The binder covers a largely helical patch on a DUF4390 domain-containing protein from Xanthomonadales. Prolines, leucines, an isoleucine and a phenylalanine make much of this surface hydrophobic, with polar residues and glutamates alongside.

Target sequence: MPCWRVASTLAMAALLGGCGLGETPERAEILVVRRAASDSLEITQQLRFSEHMRETLDNGIPLRLAYRIDWCDRRRGEGQVIELRYSPLSRDYRMRRLADGEDRRFSRSSALFAALDRVRLPVKGDIPDCGGQISVALDLTSLPTPLRFPAFLEPSQWRLVSPEHAWSAAQP

The starting design, a 79-residue minibinder: DERARFRFYFKIIAESFSKFFKRYDGGDKEAYYEAIFAFLYYAMKSYGIDKDYFLYLAYIYYKDDEDVYSYLLRRLRRR

Here is the predicted structure of the unmutated complex.
């Protein structure tokens, strides 16, 4: 296995997934989650959209990021959605939180993607000090029917799924 | 704008299909050709795209894959 022969390289580089690189690139990671208010989370994240995802957005087809939140103190989690869209008439990009309809506009896609590095999500009820787990994924079920066939053929180009990220609010 | 979205579907399906079939070894390729046609025809009808534009895009995106191109031509003529 080629991975074994690169063990003499500095180990710090290998922790970034060098030896364990699979055929599906990692496209999403949640880095930090904090309680921004009693009913609001702030999420610092890294999202890497593929060329296919970026072209889909540029063609005016919405992309939906689905967050799944599992609370440490209850069995029922909650879901939140951020929708990304390009509007050809106004020639701008939009980020919309579906929970409350907050809508942010950007003149360039690079500004939209930079804004995604840190997002706020309204949540129901008080956030427990013990926190919970959160993940984000691109919602493929929201894609138009003609795109579902390419998504089936090339999962690596359409898969944007973060690992679950454990976090705690006890250390503000 | 509807024509641009329809052209995008042709492009993305052609690229994904080409990459898939470089790895695919076996099975009935005709079932996949029918799937390509079915998805594109559904989009054509949904967006009110005429057959001449469908044929133009079939040439643009599938001319180098003769099996797919001839399949799309044949299937469109049956409709």
């Amino acid at each position: 296995m080629p991975c074994w022969r690169v063990a003499s390289t500095l180990a710090m580089a290998a922790l970034l997934g060098g030896c364990g690189l699979g055929e599906t690139p990692e496209r999403a990671e949640i880095l930090v989650v904090r309680r921004a208010a009693s009913d609001s989370l702030e999420i610092t994240q890294q999202l890497r959209f593929s060329e296919h995802m970026r072209e889909t957005l540029d063609n005016g087809i919405p992309l939906r990021l689905a967050y799944r939140i599992d609370w440490c103190d209850r069995r029922r989690g909650e879901g939140q959605v951020i929708e990304l869209r390009y509007s050809p008439l106004s020639r701008d990009y939009r980020m919309r939180r579906l929970a409350d309809g907050e809508d942010r506009r950007f003149s360039r896609s690079s500004a939209l993607f930079a804004a995604l590095d840190r997002v706020r999500l309204p949540v129901k009820g008080d956030i427990p000090d013990c926190g919970g787990q959160i993940s984000v994924a691109l919602d493929l079920t929201s894609l138009p029917t003609p795109l579902r066939f390419p998504a089936f053929l090339e999962p690596s180009q359409w898969r944007l799924v973060s690992p679950e990220h454990a976090w705690s609010a006890a250390q503000p | 704008d509807e024509r641009a979205r329809f052209r995008f579907y042709f492009k993305i399906i052609a690229e994904s299909f080409s990459k898939f079939f470089k790895r695919y070894d076996g099975g009935d390729k005709e079932a996949y050709y029918e799937a390509i046609f079915a998805f594109l025809y559904y989009a054509m009808k949904s967006y009110g795209i005429d057959k001449d534009y469908f044929l133009y895009l079939a040439y643009i995106y599938y001319k180098d894959d003769e099996d797919v191109y001839s399949y799309l031509l044949r299937r469109l003529r049956r409709r």

All structures and binding outcomes here are computed predictions, not measurements. Each candidate is made from the current lead and compared with it, beginning with the starting design.

Binder I13, in the first helix, rests against target F149 and P150. Is I13V predicted to improve on the current lead?

Prediction: No, it is a step backward. The candidate has no reliable bound pose, so its contacts are unknown. Valine may fit less snugly while the surrounding side chains stay the same.

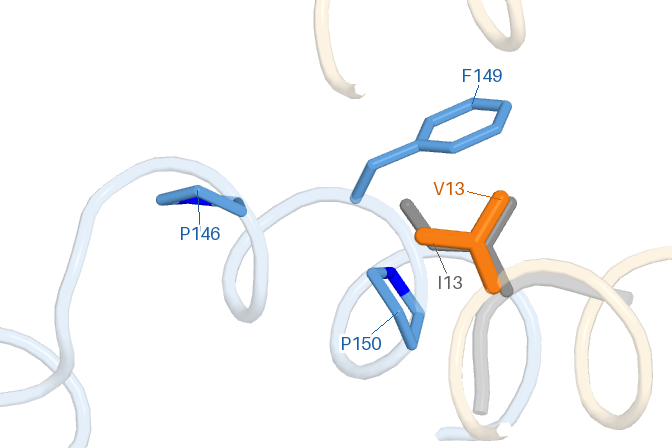
I13V overlaid on the earlier pose near target F149 and P150, with the old side chain gray, the new one orange and target residues blue. Only one of the repeated predictions is pictured each time, with dashes for its possible hydrogen bonds; some don't hold up in repeat predictions, and the text doesn't count them.

Binder S16 touches target P150, L153 and E154, and hydrogen-bonds to E154. How does S16I alter the modelled interaction?

Prediction: It is greatly diminished, and no dependable pose emerges. Isoleucine lacks the bonding hydroxyl, and its branched bulk probably crowds this spot.

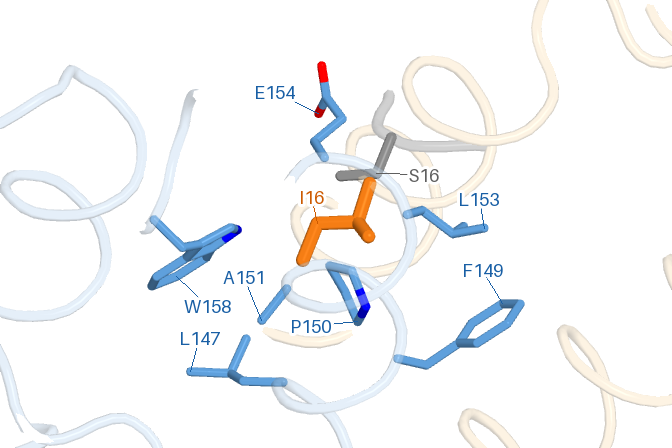
S16I overlaid on the earlier pose near target P150, L153 and E154.

Binder R5 hydrogen-bonds to the backbone of target N59. What does R5S do to the predicted strength of the complex?

Prediction: It weakens it sharply, leaving the binder's placement uncertain. Serine is polar but probably too short to reach the target backbone.

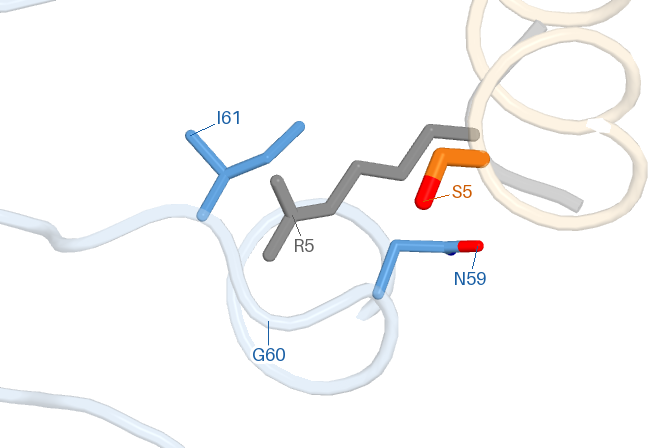
R5S overlaid on the earlier pose near target N59, G60 and I61.

Binder F8 lies against target E55, T56, N59 and I61, while binder K19 forms a salt bridge with target E154. What does F8S+K19D do to expected affinity?

Prediction: It reduces it greatly, with no trustworthy pose. Removing a broad ring and placing a negative charge near a glutamate could both hurt, but their effects cannot be separated here.

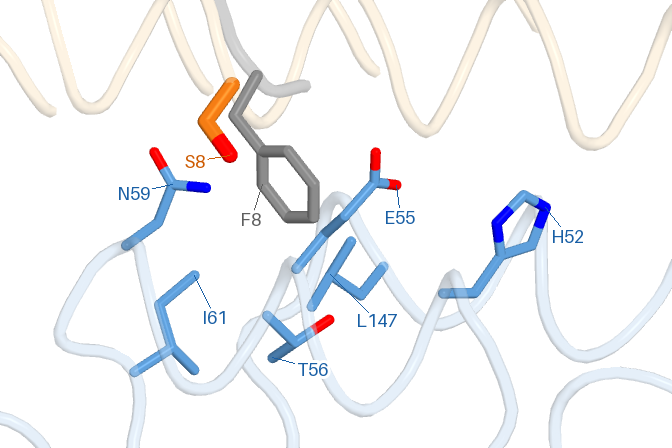
F8S overlaid on the earlier pose near target E55, T56, N59 and I61.

Binder F17 only grazes target L153. Does F17Y bring stronger predicted binding?

Prediction: Yes, and this candidate becomes the current lead. Tyrosine keeps the ring and adds a hydroxyl, yet still just brushes L153. Elsewhere, binder R5 gains contact with target I61, and binder K19 loses its salt bridge. These contacts do not clearly explain the gain.

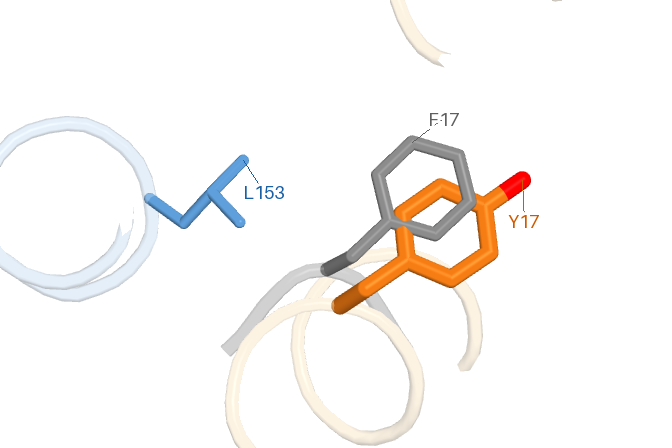
F17Y beside target L153.

Binder I12 sits among target H52, L147, P150 and W158. Is it true that I12M would impair recognition of the target?

Prediction: True, recognition suffers. Methionine keeps H52, L147 and W158 but loses P150, while binder K19 regains its bridge to target E154. A flexible chain may fill this hollow less firmly than branched isoleucine.

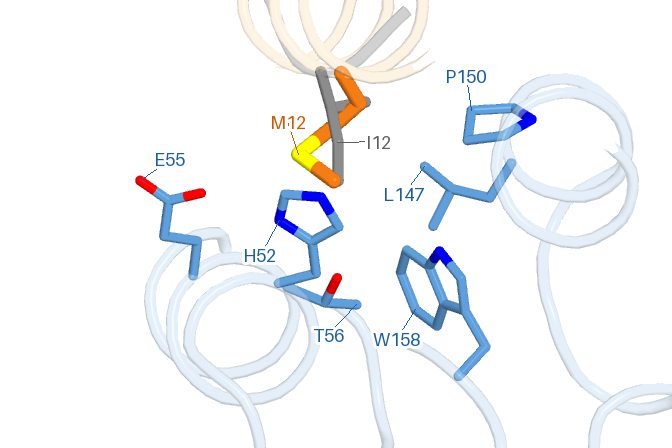
I12M among target H52, L147, P150 and W158.

In the current lead, binder R5 touches target I61 and hydrogen-bonds to the backbone of target G60. Is R5Q predicted to be an improvement?

Prediction: Yes, and the change is carried forward. Glutamine makes the same contacts, so they leave the gain unexplained. Together with the serine result, this suggests that reach and hydrogen bonding matter more here than positive charge.

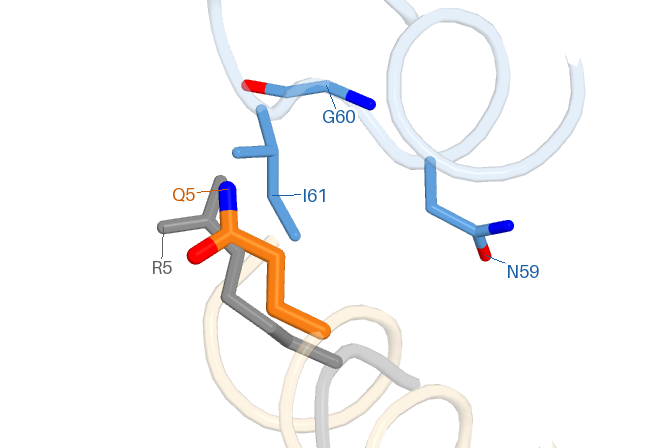
R5Q beside target N59, G60 and I61.

Binder Y32 and I36, in the second helix, both lean on target F149. How does Y32L+I36L alter the modelled interaction?

Prediction: It is much diminished. L36 still meets F149, but L32 has no lasting target contact. Binder Y17 gains F149, while binder F39 loses target T145. Losing the long aromatic side chain at 32 may matter, though neither change is tested alone.

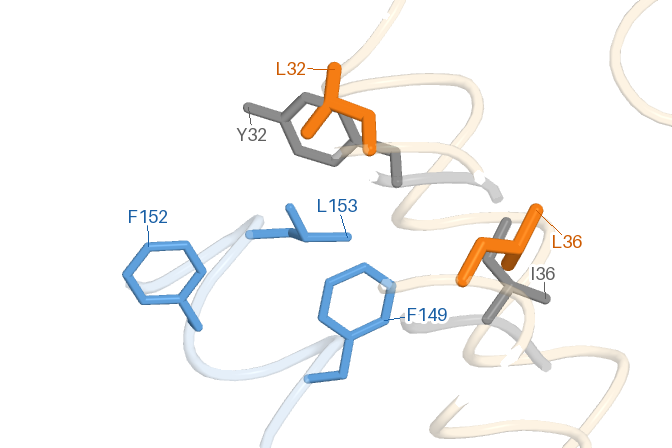
Y32L+I36L near target F149, F152 and L153.

Binder I12 now contacts target H52, P150 and W158, and binder Y17 skims target L153. What does I12R+Y17D do to the predicted strength of the complex?

Prediction: It weakens it severely, and no reliable pose is found. Both changes bring charge to largely nonpolar surroundings, where shedding water is probably costly. Either could be responsible.

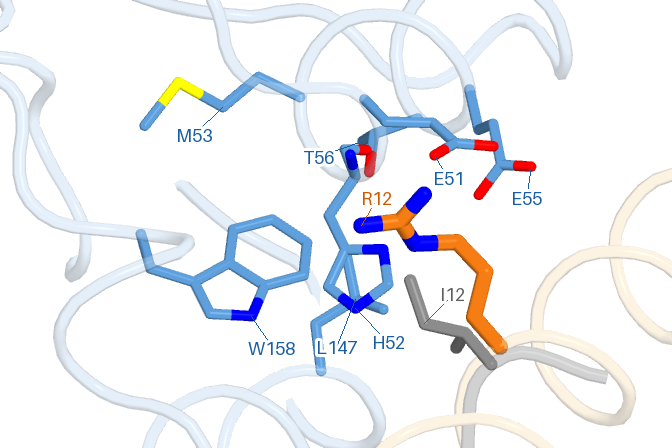
I12R overlaid on the earlier pose near target H52, L147 and W158.

Binder I12 still rests on target H52, P150 and W158. What does I12M do to expected affinity now that the current lead carries Q5?

Prediction: It reduces it greatly. Methionine keeps those partners and adds target L147, so the contacts do not explain the loss. Both methionine candidates suggest that isoleucine's shape matters beyond its hydrophobicity.

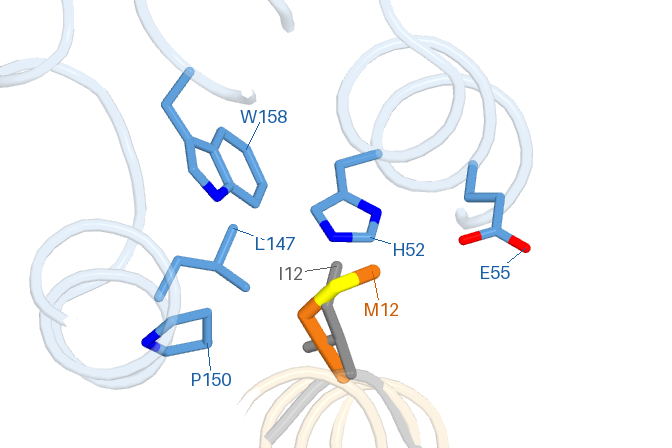
I12M near target H52, E55, L147, P150 and W158.

Binder I13 touches target F149 and P150, and binder F39 spans target T145, P146, R148 and F149. Does I13G+F39V bring stronger predicted binding?

Prediction: Yes, much stronger, and this becomes the current lead. G13 scarcely meets P150, while V39 keeps T145 and P146. Binder F8 and I12 gain target L147, and binder Q5 bonds to the backbone of target N59. Binder I12 loses target P150 and W158, and binder S16 loses target L153.

Trimming both helices may let the binder settle differently against the target. Neither change earns the credit alone, and I13V cautions that a smaller residue at 13 is not automatically better.

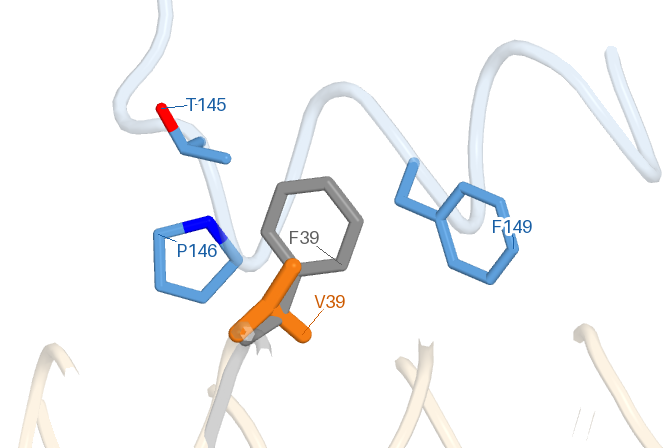
F39V near target T145, P146 and F149, with the old binder overlaid on the new pose.

Binder Y9 nestles against target I61, P144, P146 and L147. Is it true that Y9L would impair recognition?

Prediction: True, and badly, with no dependable pose. Leucine probably cannot replace a broad ring that links two separate stretches of the target chain and suits the faces of prolines.

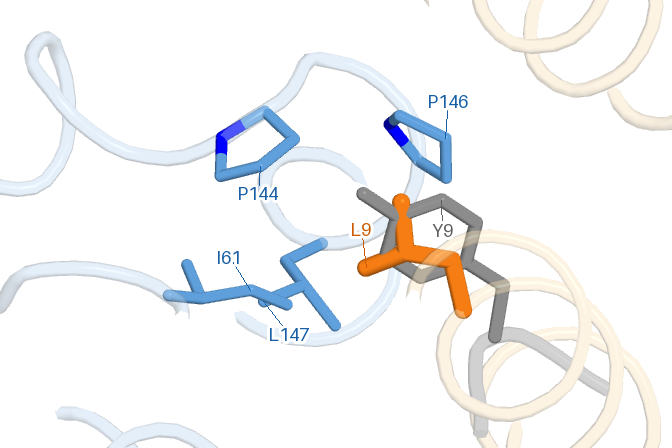
Y9L near target I61, P144, P146 and L147.

Binder Q5 bonds to the backbone of target N59 and touches target I61, while Y24, in a binder loop, has no stable target contact. Is Q5L+Y24N predicted to improve on the current lead?

Prediction: No, it is a large step backward. L5 keeps I61 but cannot make the hydrogen bond, N24 stays unengaged, and binder Y9 loses target P144. The missing bond is a plausible cause, although the loop change may contribute.

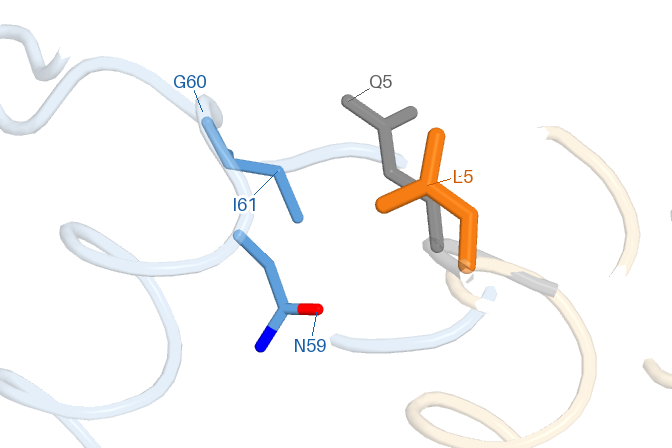
Q5L beside target N59, G60 and I61.

Binder A35 sits against target F149. How does A35Q alter the modelled interaction?

Prediction: It is diminished. Glutamine still touches F149, and binder I36 now does too. A larger, polar side chain may suit this aromatic face less well than a methyl group.

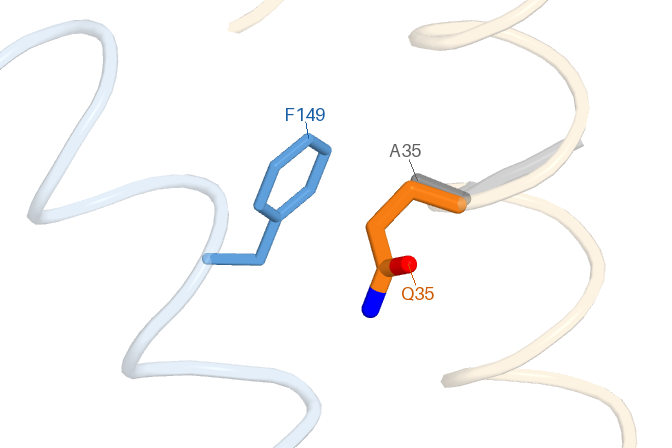
A35Q beside target F149.

Binder K19 lies against target E154. What does K19R do to the predicted strength of the complex?

Prediction: It weakens it. R19 forms a salt bridge with E154, binder S16 gains a hydrogen bond to it, and binder I12 regains target P150. However, binder R23 loses its own bridge to E154, so the arginines may be competing for one partner.

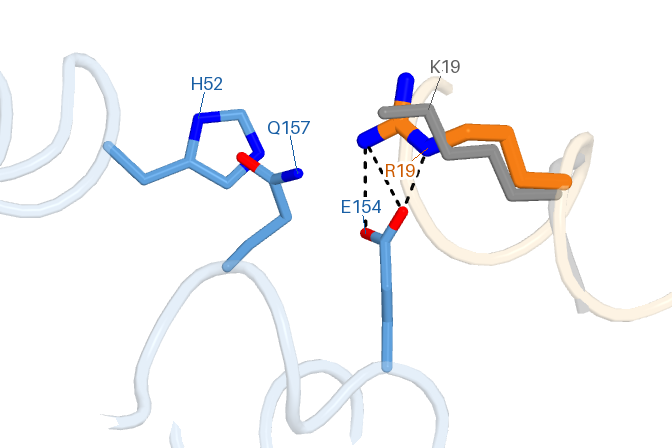
K19R near target H52, E154 and Q157.

Binder G27, in a loop, makes no consistent target contact, and binder I36 only brushes target F149. What does G27R+I36L do to expected affinity?

Prediction: It reduces it greatly. R27 remains unengaged, while L36 settles on F149. Target E154 gains bonds to binder S16 and K19 but loses its bridge to R23. Binder F8 and Y17 lose target L147 and P150, respectively. Leucine may shift the binder, or the loop may need glycine's flexibility.

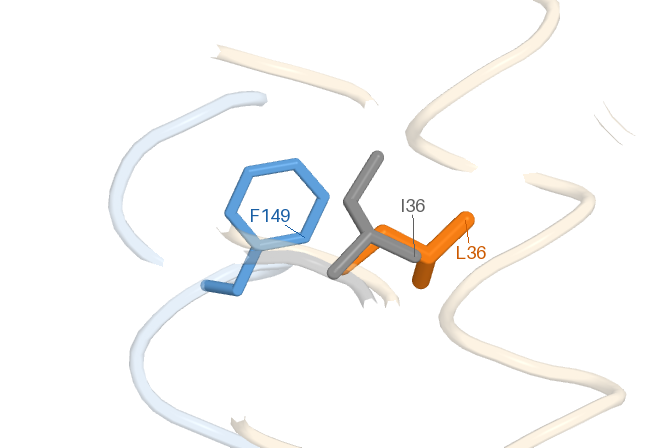
I36L beside target F149.

In the current lead, binder Y17 lies across target F149, P150 and L153. Does Y17L bring stronger predicted binding?

Prediction: No, binding weakens greatly. Leucine retains only L153. Binder I12 regains target P150 and W158, and binder S16 regains L153, but binder Y9 loses target P144 and R23 loses its salt bridge. The aromatic ring probably covers this surface better.

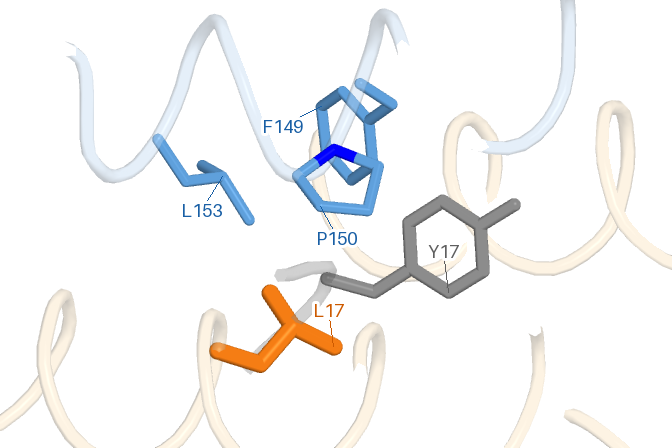
Y17L near target F149, P150 and L153.

The best design overall is R5Q+I13G+F17Y+F39V, predicted to be far better than the start, with a confidently modelled interface.

Its sequence: DERAQFRFYFKIGAESYSKFFKRYDGGDKEAYYEAIFAVLYYAMKSYGIDKDYFLYLAYIYYKDDEDVYSYLLRRLRRR

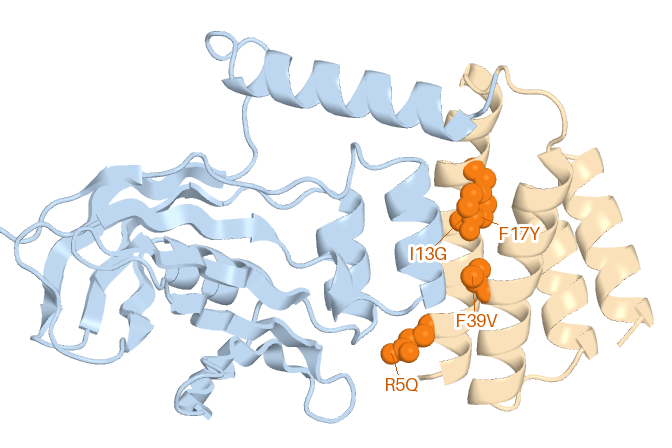
The final complex, with the target pale blue, the binder pale orange and side chains that differ from the start as orange spheres.

What does this target want from a binder?

The predictions favor a first helix with a hydrophobic face: aromatic F8 and Y9 around target I61 and L147, branched I12 against target H52 and L147, and Y17 over target F149, P150 and L153, with binder F20 also on L153. At the edges, they favor a long hydrogen-bonding side chain at binder position 5, preferably glutamine, and lysine over arginine at 19. Binder K11 and R23 pair with target E55 and E154, though neither is varied.

Small residues are favored between the larger ones: binder S16, A35, and G13 together with V39. The second helix also fares better keeping Y32 and I36 than with leucine at both. The predictions argue against replacing interface aromatics with leucine, putting methionine at 12, adding bulk at 16 or 35, or bringing charges to 12 and 17 together. An added contact or salt bridge is not by itself a sign of stronger predicted binding.